# Fitting a minibinder to a fungal GAF domain protein

The surface this binder covers combines an extended stretch near the target's N-terminus with neighbouring strands and loops, mixing nonpolar patches, charged side chains and exposed backbone. The target is a GAF domain-containing protein from Cryptococcaceae, and the binder is a helical minibinder of 82 residues. All structures and outcomes here are computed predictions, untested in the laboratory.

Target sequence: MTVPNTRIIKPLISGDNAPGFEELVEKASRTFGFLNLTILAWRAERGSLVRIYSTHPADYPVGGEKVMPPEAEWLQTVIIGQRPHTLWTADEIKRYYNDANEILAMGAGALLCVPVISEGKTLGALNFINKGYTEKDLKAMQELAPRAVASFEQLREEMDVHKETPVQG

Starting design: SLYKRAQDKFESLPEEDQERIKAAYEEYLKIHPYPGPAEEAFVSFLLYLAIAEEEGEAELDPVVREFVDWFKRALAEYLRSR

Modelled complex:
Amino acid sequence: MTVPNTRIIKPLISGDNAPGFEELVEKASRTFGFLNLTILAWRAERGSLVRIYSTHPADYPVGGEKVMPPEAEWLQTVIIGQRPHTLWTADEIKRYYNDANEILAMGAGALLCVPVISEGKTLGALNFINKGYTEKDLKAMQELAPRAVASFEQLREEMDVHKETPVQG
Amino acid sequence: SLYKRAQDKFESLPEEDQERIKAAYEEYLKIHPYPGPAEEAFVSFLLYLAIAEEEGEAELDPVVREFVDWFKRALAEYLRSR
Repeated sequence: MTVPNTRIIKPLISGDNAPGFEELVEKASRTFGFLNLTILAWRAERGSLVRIYSTHPADYPVGGEKVMPPEAEWLQTVIIGQRPHTLWTADEIKRYYNDANEILAMGAGALLCVPVISEGKTLGALNFINKGYTEKDLKAMQELAPRAVASFEQLREEMDVHKETPVQG
Repeated sequence: SLYKRAQDKFESLPEEDQERIKAAYEEYLKIHPYPGPAEEAFVSFLLYLAIAEEEGEAELDPVVREFVDWFKRALAEYLRSR
């Protein structure tokens, strides 16, 4: 009758934004603005990204884990290369994303990502979506990113104490 | 590329086996969405399963496990050639 199915054990997802990023987010809003802002933590031990902050959690929920392929352009640019990843136009967004419909529906015309770096190590990244951005905006994003370091370090200490584990059935 | 190798291997399998792997991939995406290029998403799925089985985060049927075992070997070859 039934062939055994692959079962992925669903983790318990809190849905709450990580604390400590509100001042950074408010500064981003005042300086260059955004339709959407997300923050990703890099988990080097698993080669993965976890979204830890979202201004639109219904569309971009906190949680989930993206294990990054070693060939991935984004990984090579942002995490390893420690450089911004930039999609300057709606056409670039559409070509890059496998399902860009939600992104484009909010009016997105640019998606820029900057790494958060401490002592040579990438801690994560900040993602900004707006109708458009300029090179001046990108520079401001890069100048803003170091402000996230303390909050990333505090989050790592809390994660070490309060590990997120899959719910055991 | 690792993307092409994974896709070619998948396409070489019997349709029945492809359906088992697709079902696992669809379950994975419900929990771990991958916004980004589609070819990256499939490889990300395989990388996840390799970790998840070892960590007790997934239970793999035999068809999927065999494909993941193949992928682990392909990945090792890729990393040696870098």

Each step applies substitutions to the running best, initially the starting design. Substitutions always belong to the binder, and target residues are marked as such.

## Step 1

Q: What follows from Arg20Tyr in helix 2, Gly36Ala and Pro37Gly in the central loop, and Tyr48Asp in helix 3?

A: Predicted binding is far weaker, and no reliable bound arrangement emerges. In the starting design, which is kept, Arg20 contacts target Val3 and Pro4, Gly36 hydrogen-bonds to target Asn98, Pro37 meets target Tyr96, and Tyr48 covers target Ile8 and Val67. Aspartate probably suits that last, nonpolar patch poorly, though any of the substitutions could contribute.

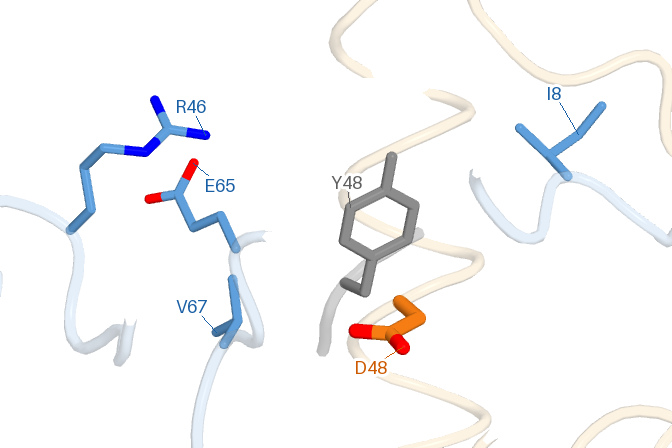
Tyr48Asp beside target Ile8, Arg46, Glu65 and Val67, with the old side chain gray, the new one orange and target residues blue. Each close-up shows one of several predicted models, with close polar atoms joined by dashes; only those that persist from model to model count as bonds in the text.

## Step 2

Q: How does the design fare with Ser1Glu and Arg82Gln at its ends, Tyr3Arg in helix 1 and Pro33Lys in the central loop?

A: It comes out ahead in the prediction and becomes the running best. Arg3 gives up tyrosine's contacts with target Pro69 and Ala72. However, the Lys33 backbone hydrogen-bonds to target Arg51, and binder Tyr34 now bonds to the backbone of target Arg51 and Gly64. Removing the rigid proline may let the loop settle against these strands.

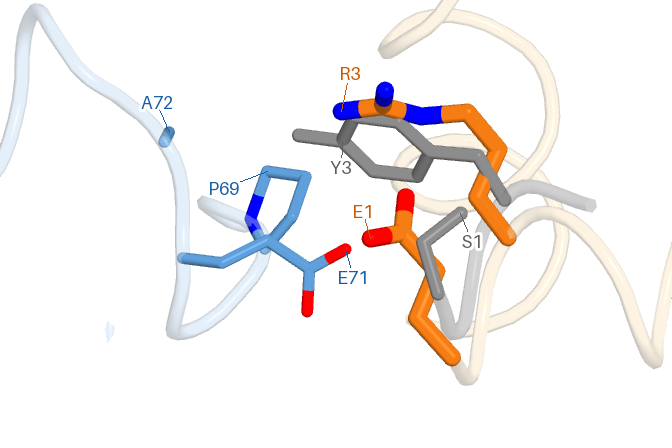
Tyr3Arg and Ser1Glu near target Pro69, Glu71 and Ala72.

## Step 3

Q: What do Lys30Met and His32Asn in helix 2, Ile51Tyr in helix 3 and Val64Gln in helix 4 do together?

A: Predicted affinity is lower, so they are dropped. Tyr51 still meets target Arg46 but lacks isoleucine's nonpolar contact with target Val67. Asn32 adds hydrogen bonds through its backbone, yet the binder shifts, losing contacts with target Thr6 and Pro11. Positions 30 and 64 make little contact before or after.

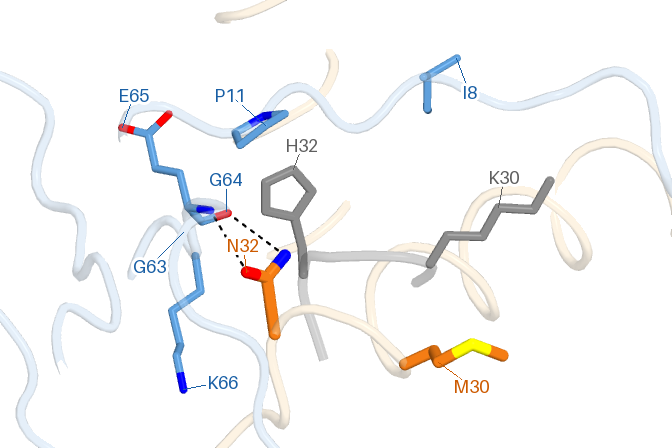
His32Asn and Lys30Met with target Ile8, Pro11 and Gly63 through Lys66.

## Step 4

Q: What if His32Asn is paired with Gln82Arg at the C-terminus?

A: The pair underperforms by a wide margin in silico and is discarded. Asn32 keeps histidine's contacts with target Gly64 and Glu65, while Arg82 only grazes target Glu71. Binder Ile31 loses target Pro11, but these small changes hardly explain so large a drop.

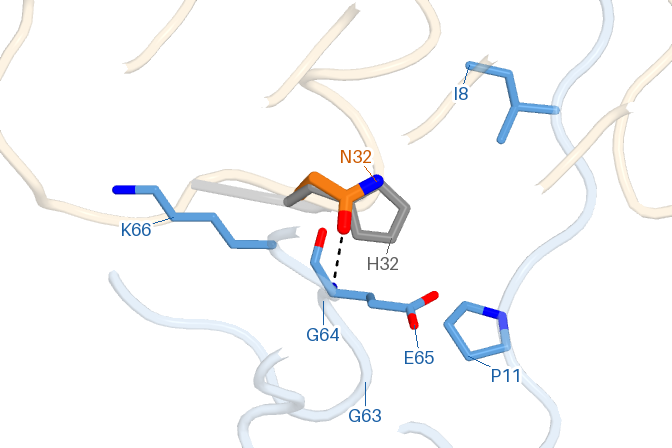
His32Asn beside target Pro11, Gly64 and Glu65.

## Step 5

Q: What happens with Arg3Tyr in helix 1 and Lys33Arg in the central loop?

A: This design is expected to be a much weaker binder, and the running best stands. Tyr3 regains target Pro69, and Arg33 reaches target Asp59 and Tyr60 and forms a salt bridge with target Glu102. Meanwhile, binder Tyr34 leaves target Arg51 and Gly64 for Met68 and Pro69. That displacement may cost more than the new contacts supply.

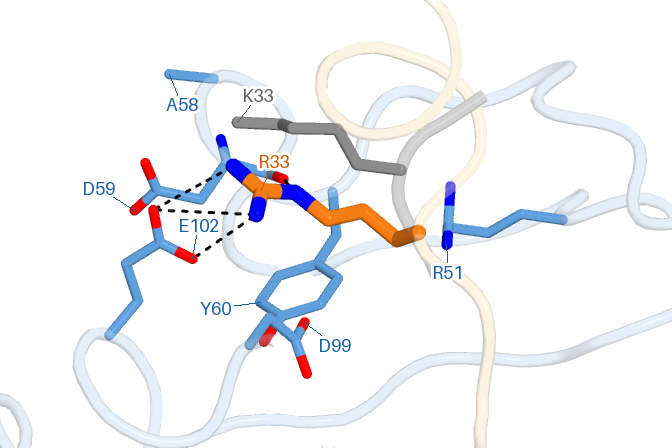
Lys33Arg among target Arg51, Asp59, Tyr60 and Glu102.

## Step 6

Q: How do the loop substitutions Tyr34Asp, Pro35Asn, Gly36Leu and Asp61Phe perform?

A: They come out far behind in the prediction and are not kept. Tyr34 lies against target Leu40, Leu49, Arg51 and Gly64 through Lys66, of which Asp34 retains only Lys66. A short, charged side chain is probably a poor replacement for a ring beside leucines. Position 35 also loses target Tyr60, and position 61 its hydrogen bond to target Thr6.

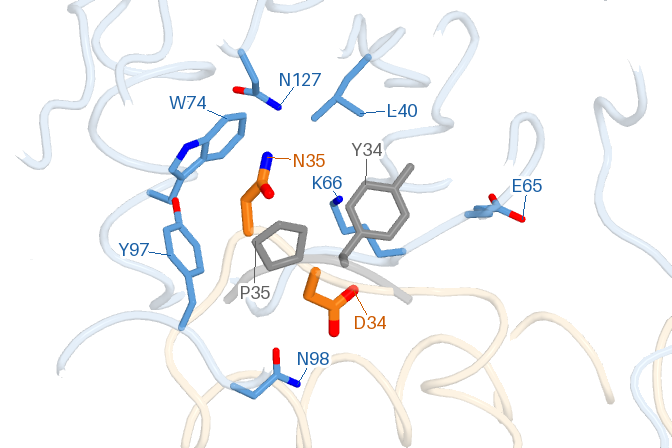
Tyr34Asp and Pro35Asn with target Leu40, Glu65, Lys66 and Tyr97.

## Step 7

Q: What results from Lys33Arg and Pro37Glu in the central loop, plus Tyr48His and Leu49Lys in helix 3?

A: Predicted affinity is far lower, and the binder cannot be placed with confidence, so nothing carries forward. The substitutions put more polar groups where Pro37 meets target Tyr96 and Tyr48 covers target Ile8 and Val67. Lost nonpolar contact is a plausible cause, although no single change is isolated.

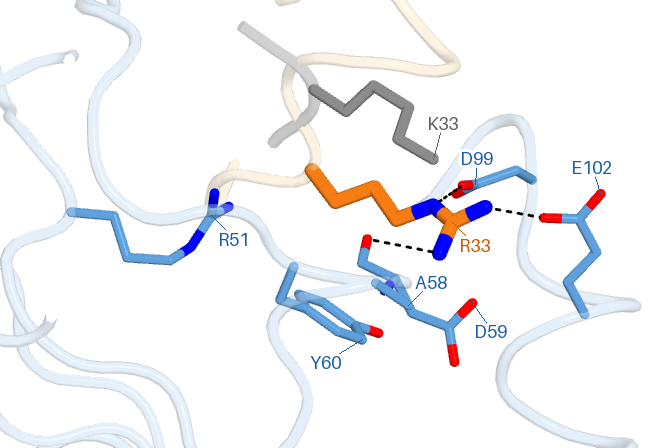
Lys33Arg near target Arg51, Tyr60, Asp99 and Glu102.

## Step 8

Q: What is the effect of Arg5Ile in helix 1 with Tyr34Trp in the central loop?

A: Predicted binding is stronger, and both enter the running best. Trp34 occupies tyrosine's site and additionally reaches target Val50, though it lacks tyrosine's hydrogen bonds to the target backbone. The larger ring may fill this partly nonpolar site more fully. Position 5 makes no lasting target contact either way, but an indirect contribution remains possible.

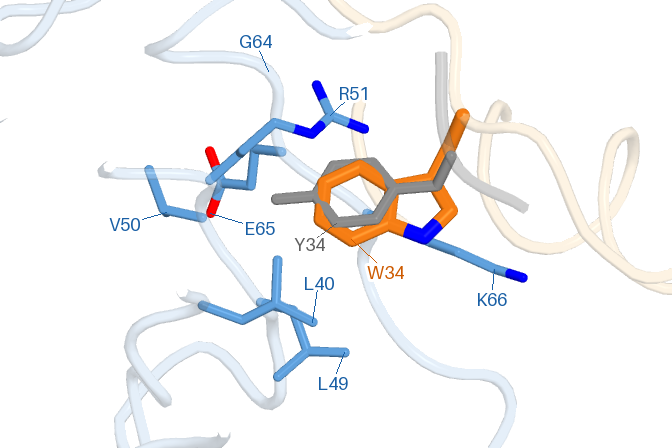
Tyr34Trp against target Leu40, Leu49, Val50 and Arg51.

## Step 9

Q: Where do Glu19Val and Glu27Val in helix 2, with Glu40Asp and Leu47Tyr in helix 3, leave the design?

A: It falls far behind in the prediction and is set aside. Glu40 forms a salt bridge with target Lys66 and touches target Pro69; Asp40 does neither, presumably because it is shorter. Val27 settles against target Ile8 and Tyr47 adds target Pro69 and Pro70, apparently without compensating.

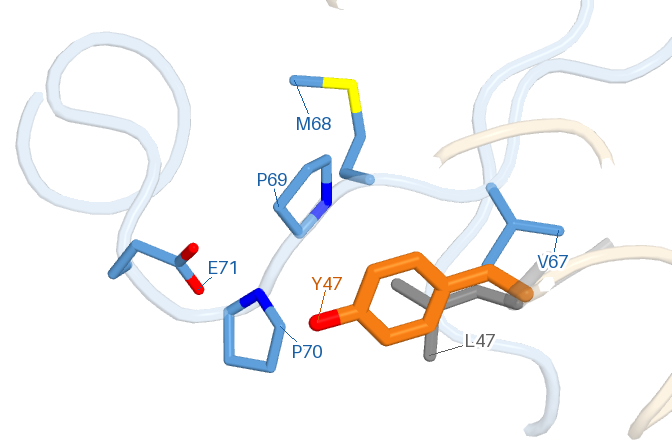
Leu47Tyr alongside target Val67 through Glu71.

## Step 10

Q: How does Trp34Tyr fare alongside Leu79Glu in helix 4?

A: The variant is expected to be a weaker binder and is not retained. Tyr34 recovers its hydrogen bonds to the target backbone but loses target Val50, while position 79 loses a faint contact with target Pro70. This suggests that filling the site matters more than those bonds, although Glu79 may share the cost.

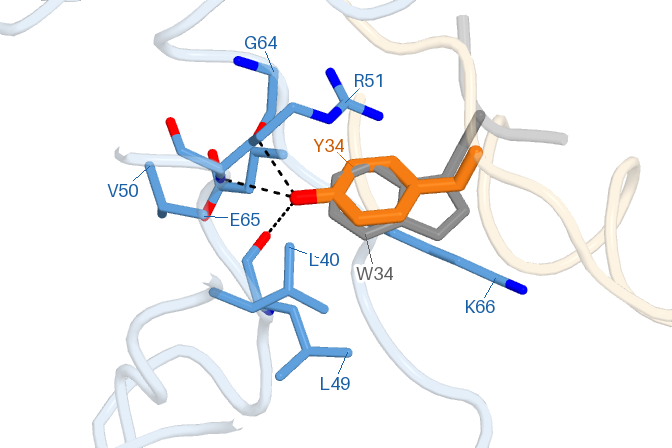
Trp34Tyr with target Leu49, Val50, Arg51 and Gly64.

## Step 11

Q: What comes of Tyr28Trp in helix 2 with Ala38Ser, Tyr48Leu and Glu55Arg in helix 3?

A: The combination greatly underperforms in silico, yields no dependable complex and is dropped. Of the replaced residues, only Tyr48 has substantial contacts, spanning target Ile8, Glu65 and Val67. Leucine is nonpolar too, so the ring's breadth may matter, though the other substitutions could also disturb the binder.

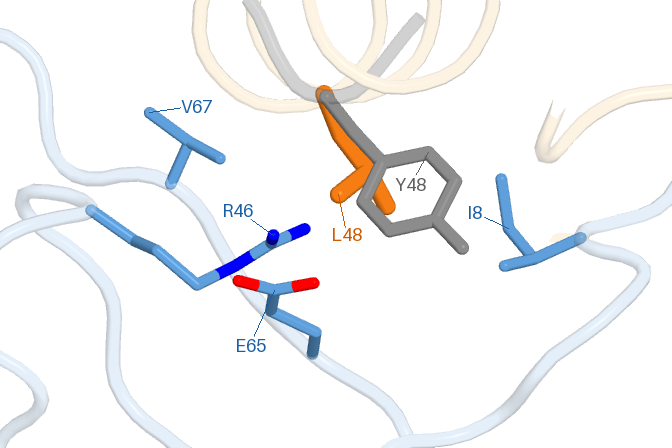
Tyr48Leu facing target Ile8, Arg46, Glu65 and Val67.

## Step 12

Q: What about Glu19Phe and Tyr28Asn in helix 2, Asp61His in the loop before helix 4, and Leu79Val within that helix?

A: Much weaker binding is predicted, leaving the running best unchanged. His61 keeps the backbone hydrogen bond to target Thr6 and adds target Val3, while Asn28 rests against target Ile8. Binder Lys33 trades its salt bridge with target Glu102 for contacts with target Ala58 and Pro61. That may matter, but the contacts give no clear explanation.

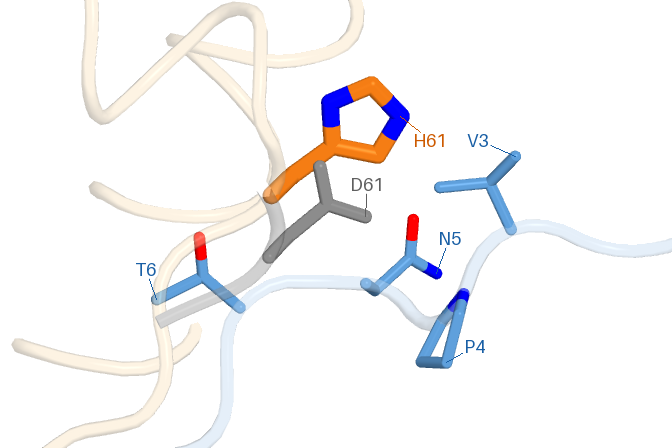
Asp61His beside target Val3 through Thr6.

## Step 13

Q: How does the design respond to Lys30Ser and Ile31Val in helix 2, Ala58Gly in the loop after helix 3, and Ala74Glu in helix 4?

A: Its predicted affinity is much lower, so none is kept. Val31 leaves target Ile8 for Ile9 and Lys10. Binder Glu57 loses both its backbone pairing with target Ile9 and its salt bridge with target Arg46, perhaps because the adjacent glycine loosens the loop. Positions 30 and 74 remain off the interface.

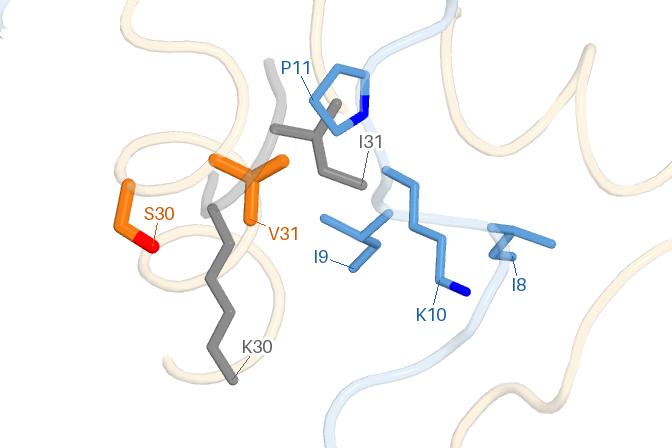
Ile31Val and Lys30Ser near target Ile8 through Pro11.

## Step 14

Q: What happens when Trp34Tyr accompanies Leu75Tyr in helix 4?

A: The design comes out behind in the prediction, and the running best stays. Tyr75 gains target Pro70, but Tyr34 again misses target Val50. Binder Ile31 also loses target Ile8, and binder Glu40 loses target Pro69, so the cost may be spread across the interface.

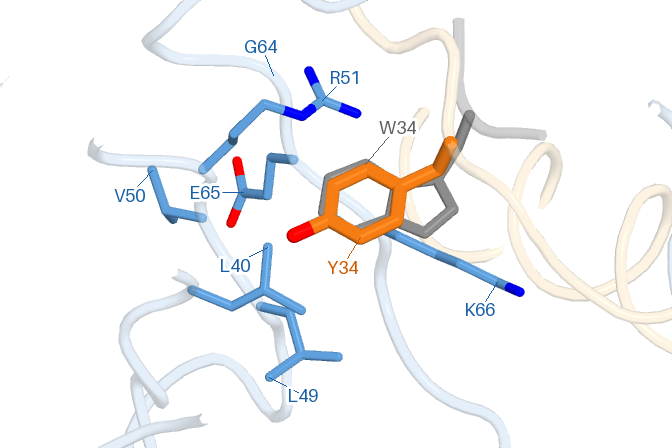
Trp34Tyr among target Leu40, Leu49, Val50 and Lys66.

## Step 15

Q: What do His32Asn and Trp34Tyr do where helix 2 joins the central loop?

A: Predicted binding is far weaker, and both are discarded. Asn32 still hydrogen-bonds to the backbone of target Glu65 but no longer lies against that residue. Tyr34 retains only target Leu40, Leu49 and Lys66. Since tyrosine makes broader contact in steps 10 and 14, His32 may help seat the nearby ring.

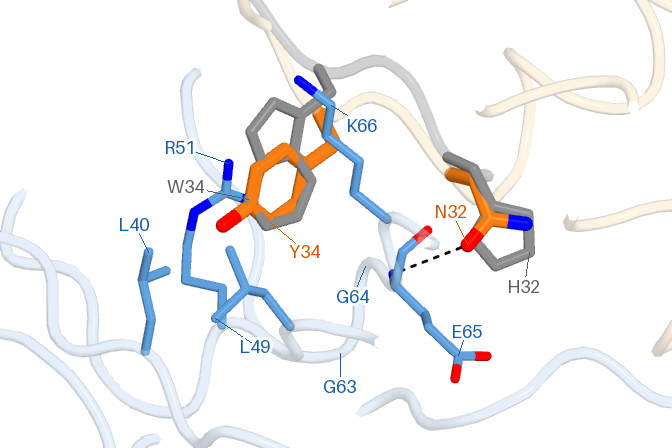
Trp34Tyr and His32Asn with target Leu40, Leu49, Glu65 and Lys66.

## Step 16

Q: How do His32Tyr, Lys33Asp and Trp34Tyr at that junction fare with Tyr48Met in helix 3?

A: They underperform heavily in silico, with no trustworthy placement of the binder, and are not adopted. Asp33 puts a negative charge where lysine pairs with target Glu102, which could cause repulsion. His32, Trp34 and Tyr48 all contact target Glu65, so replacing them together may also disrupt the fit along that strand.

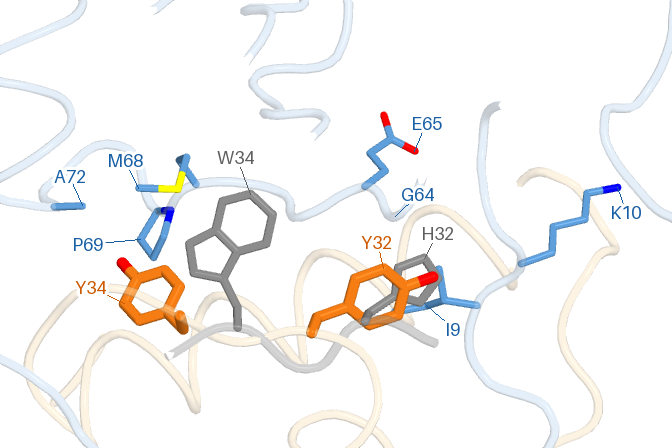
Trp34Tyr and His32Tyr with target Gly64, Glu65, Met68 and Pro69.

## What this target wants from a binder

The overall best comes from step 8 and carries Ser1Glu, Tyr3Arg, Arg5Ile, Pro33Lys, Tyr34Trp and Arg82Gln. It is expected to be a far stronger binder than the starting design, and its interface is modelled with confidence.

Final design: ELRKIAQDKFESLPEEDQERIKAAYEEYLKIHKWPGPAEEAFVSFLLYLAIAEEEGEAELDPVVREFVDWFKRALAEYLRSQ

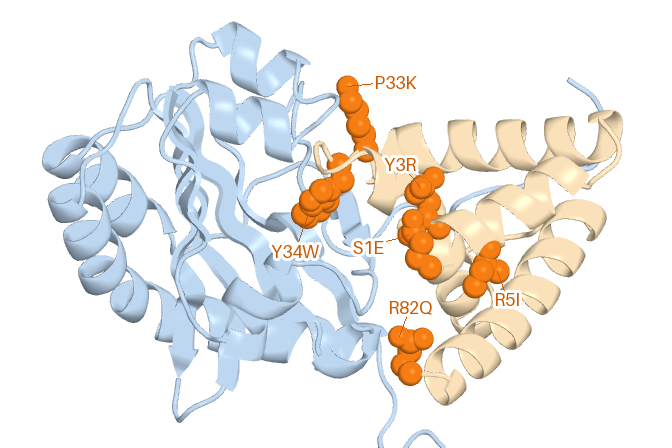
The final complex, with the target pale blue, the binder pale orange and side chains that differ from the start as orange spheres.

Because substitutions always come in groups, preferences at individual positions are inferences. The predictions favor a large aromatic residue at binder position 34, preferably tryptophan, against target Leu40, Leu49, Val50 and Arg51. Beside it they favor histidine at 32, along target Glu65, and lysine at 33, within reach of target Glu102.

In helix 3, they favor Tyr48 over target Ile8 and Val67, supported by nonpolar Leu47 and Ile51, and a glutamate at 40 long enough to reach target Lys66. Binder Ile31 covers target Ile8 and Pro11. The backbones of binder Glu57, Glu59 and Asp61 hold the target's N-terminal stretch, while those glutamates pair with target Arg46 and Arg7, respectively.

The predictions disfavor every design that replaces Tyr48 or His32, as well as those with aspartate at 34 or 40, arginine or aspartate at 33, or glycine at 58. They favor preserving these central contacts over collecting new ones at the edges.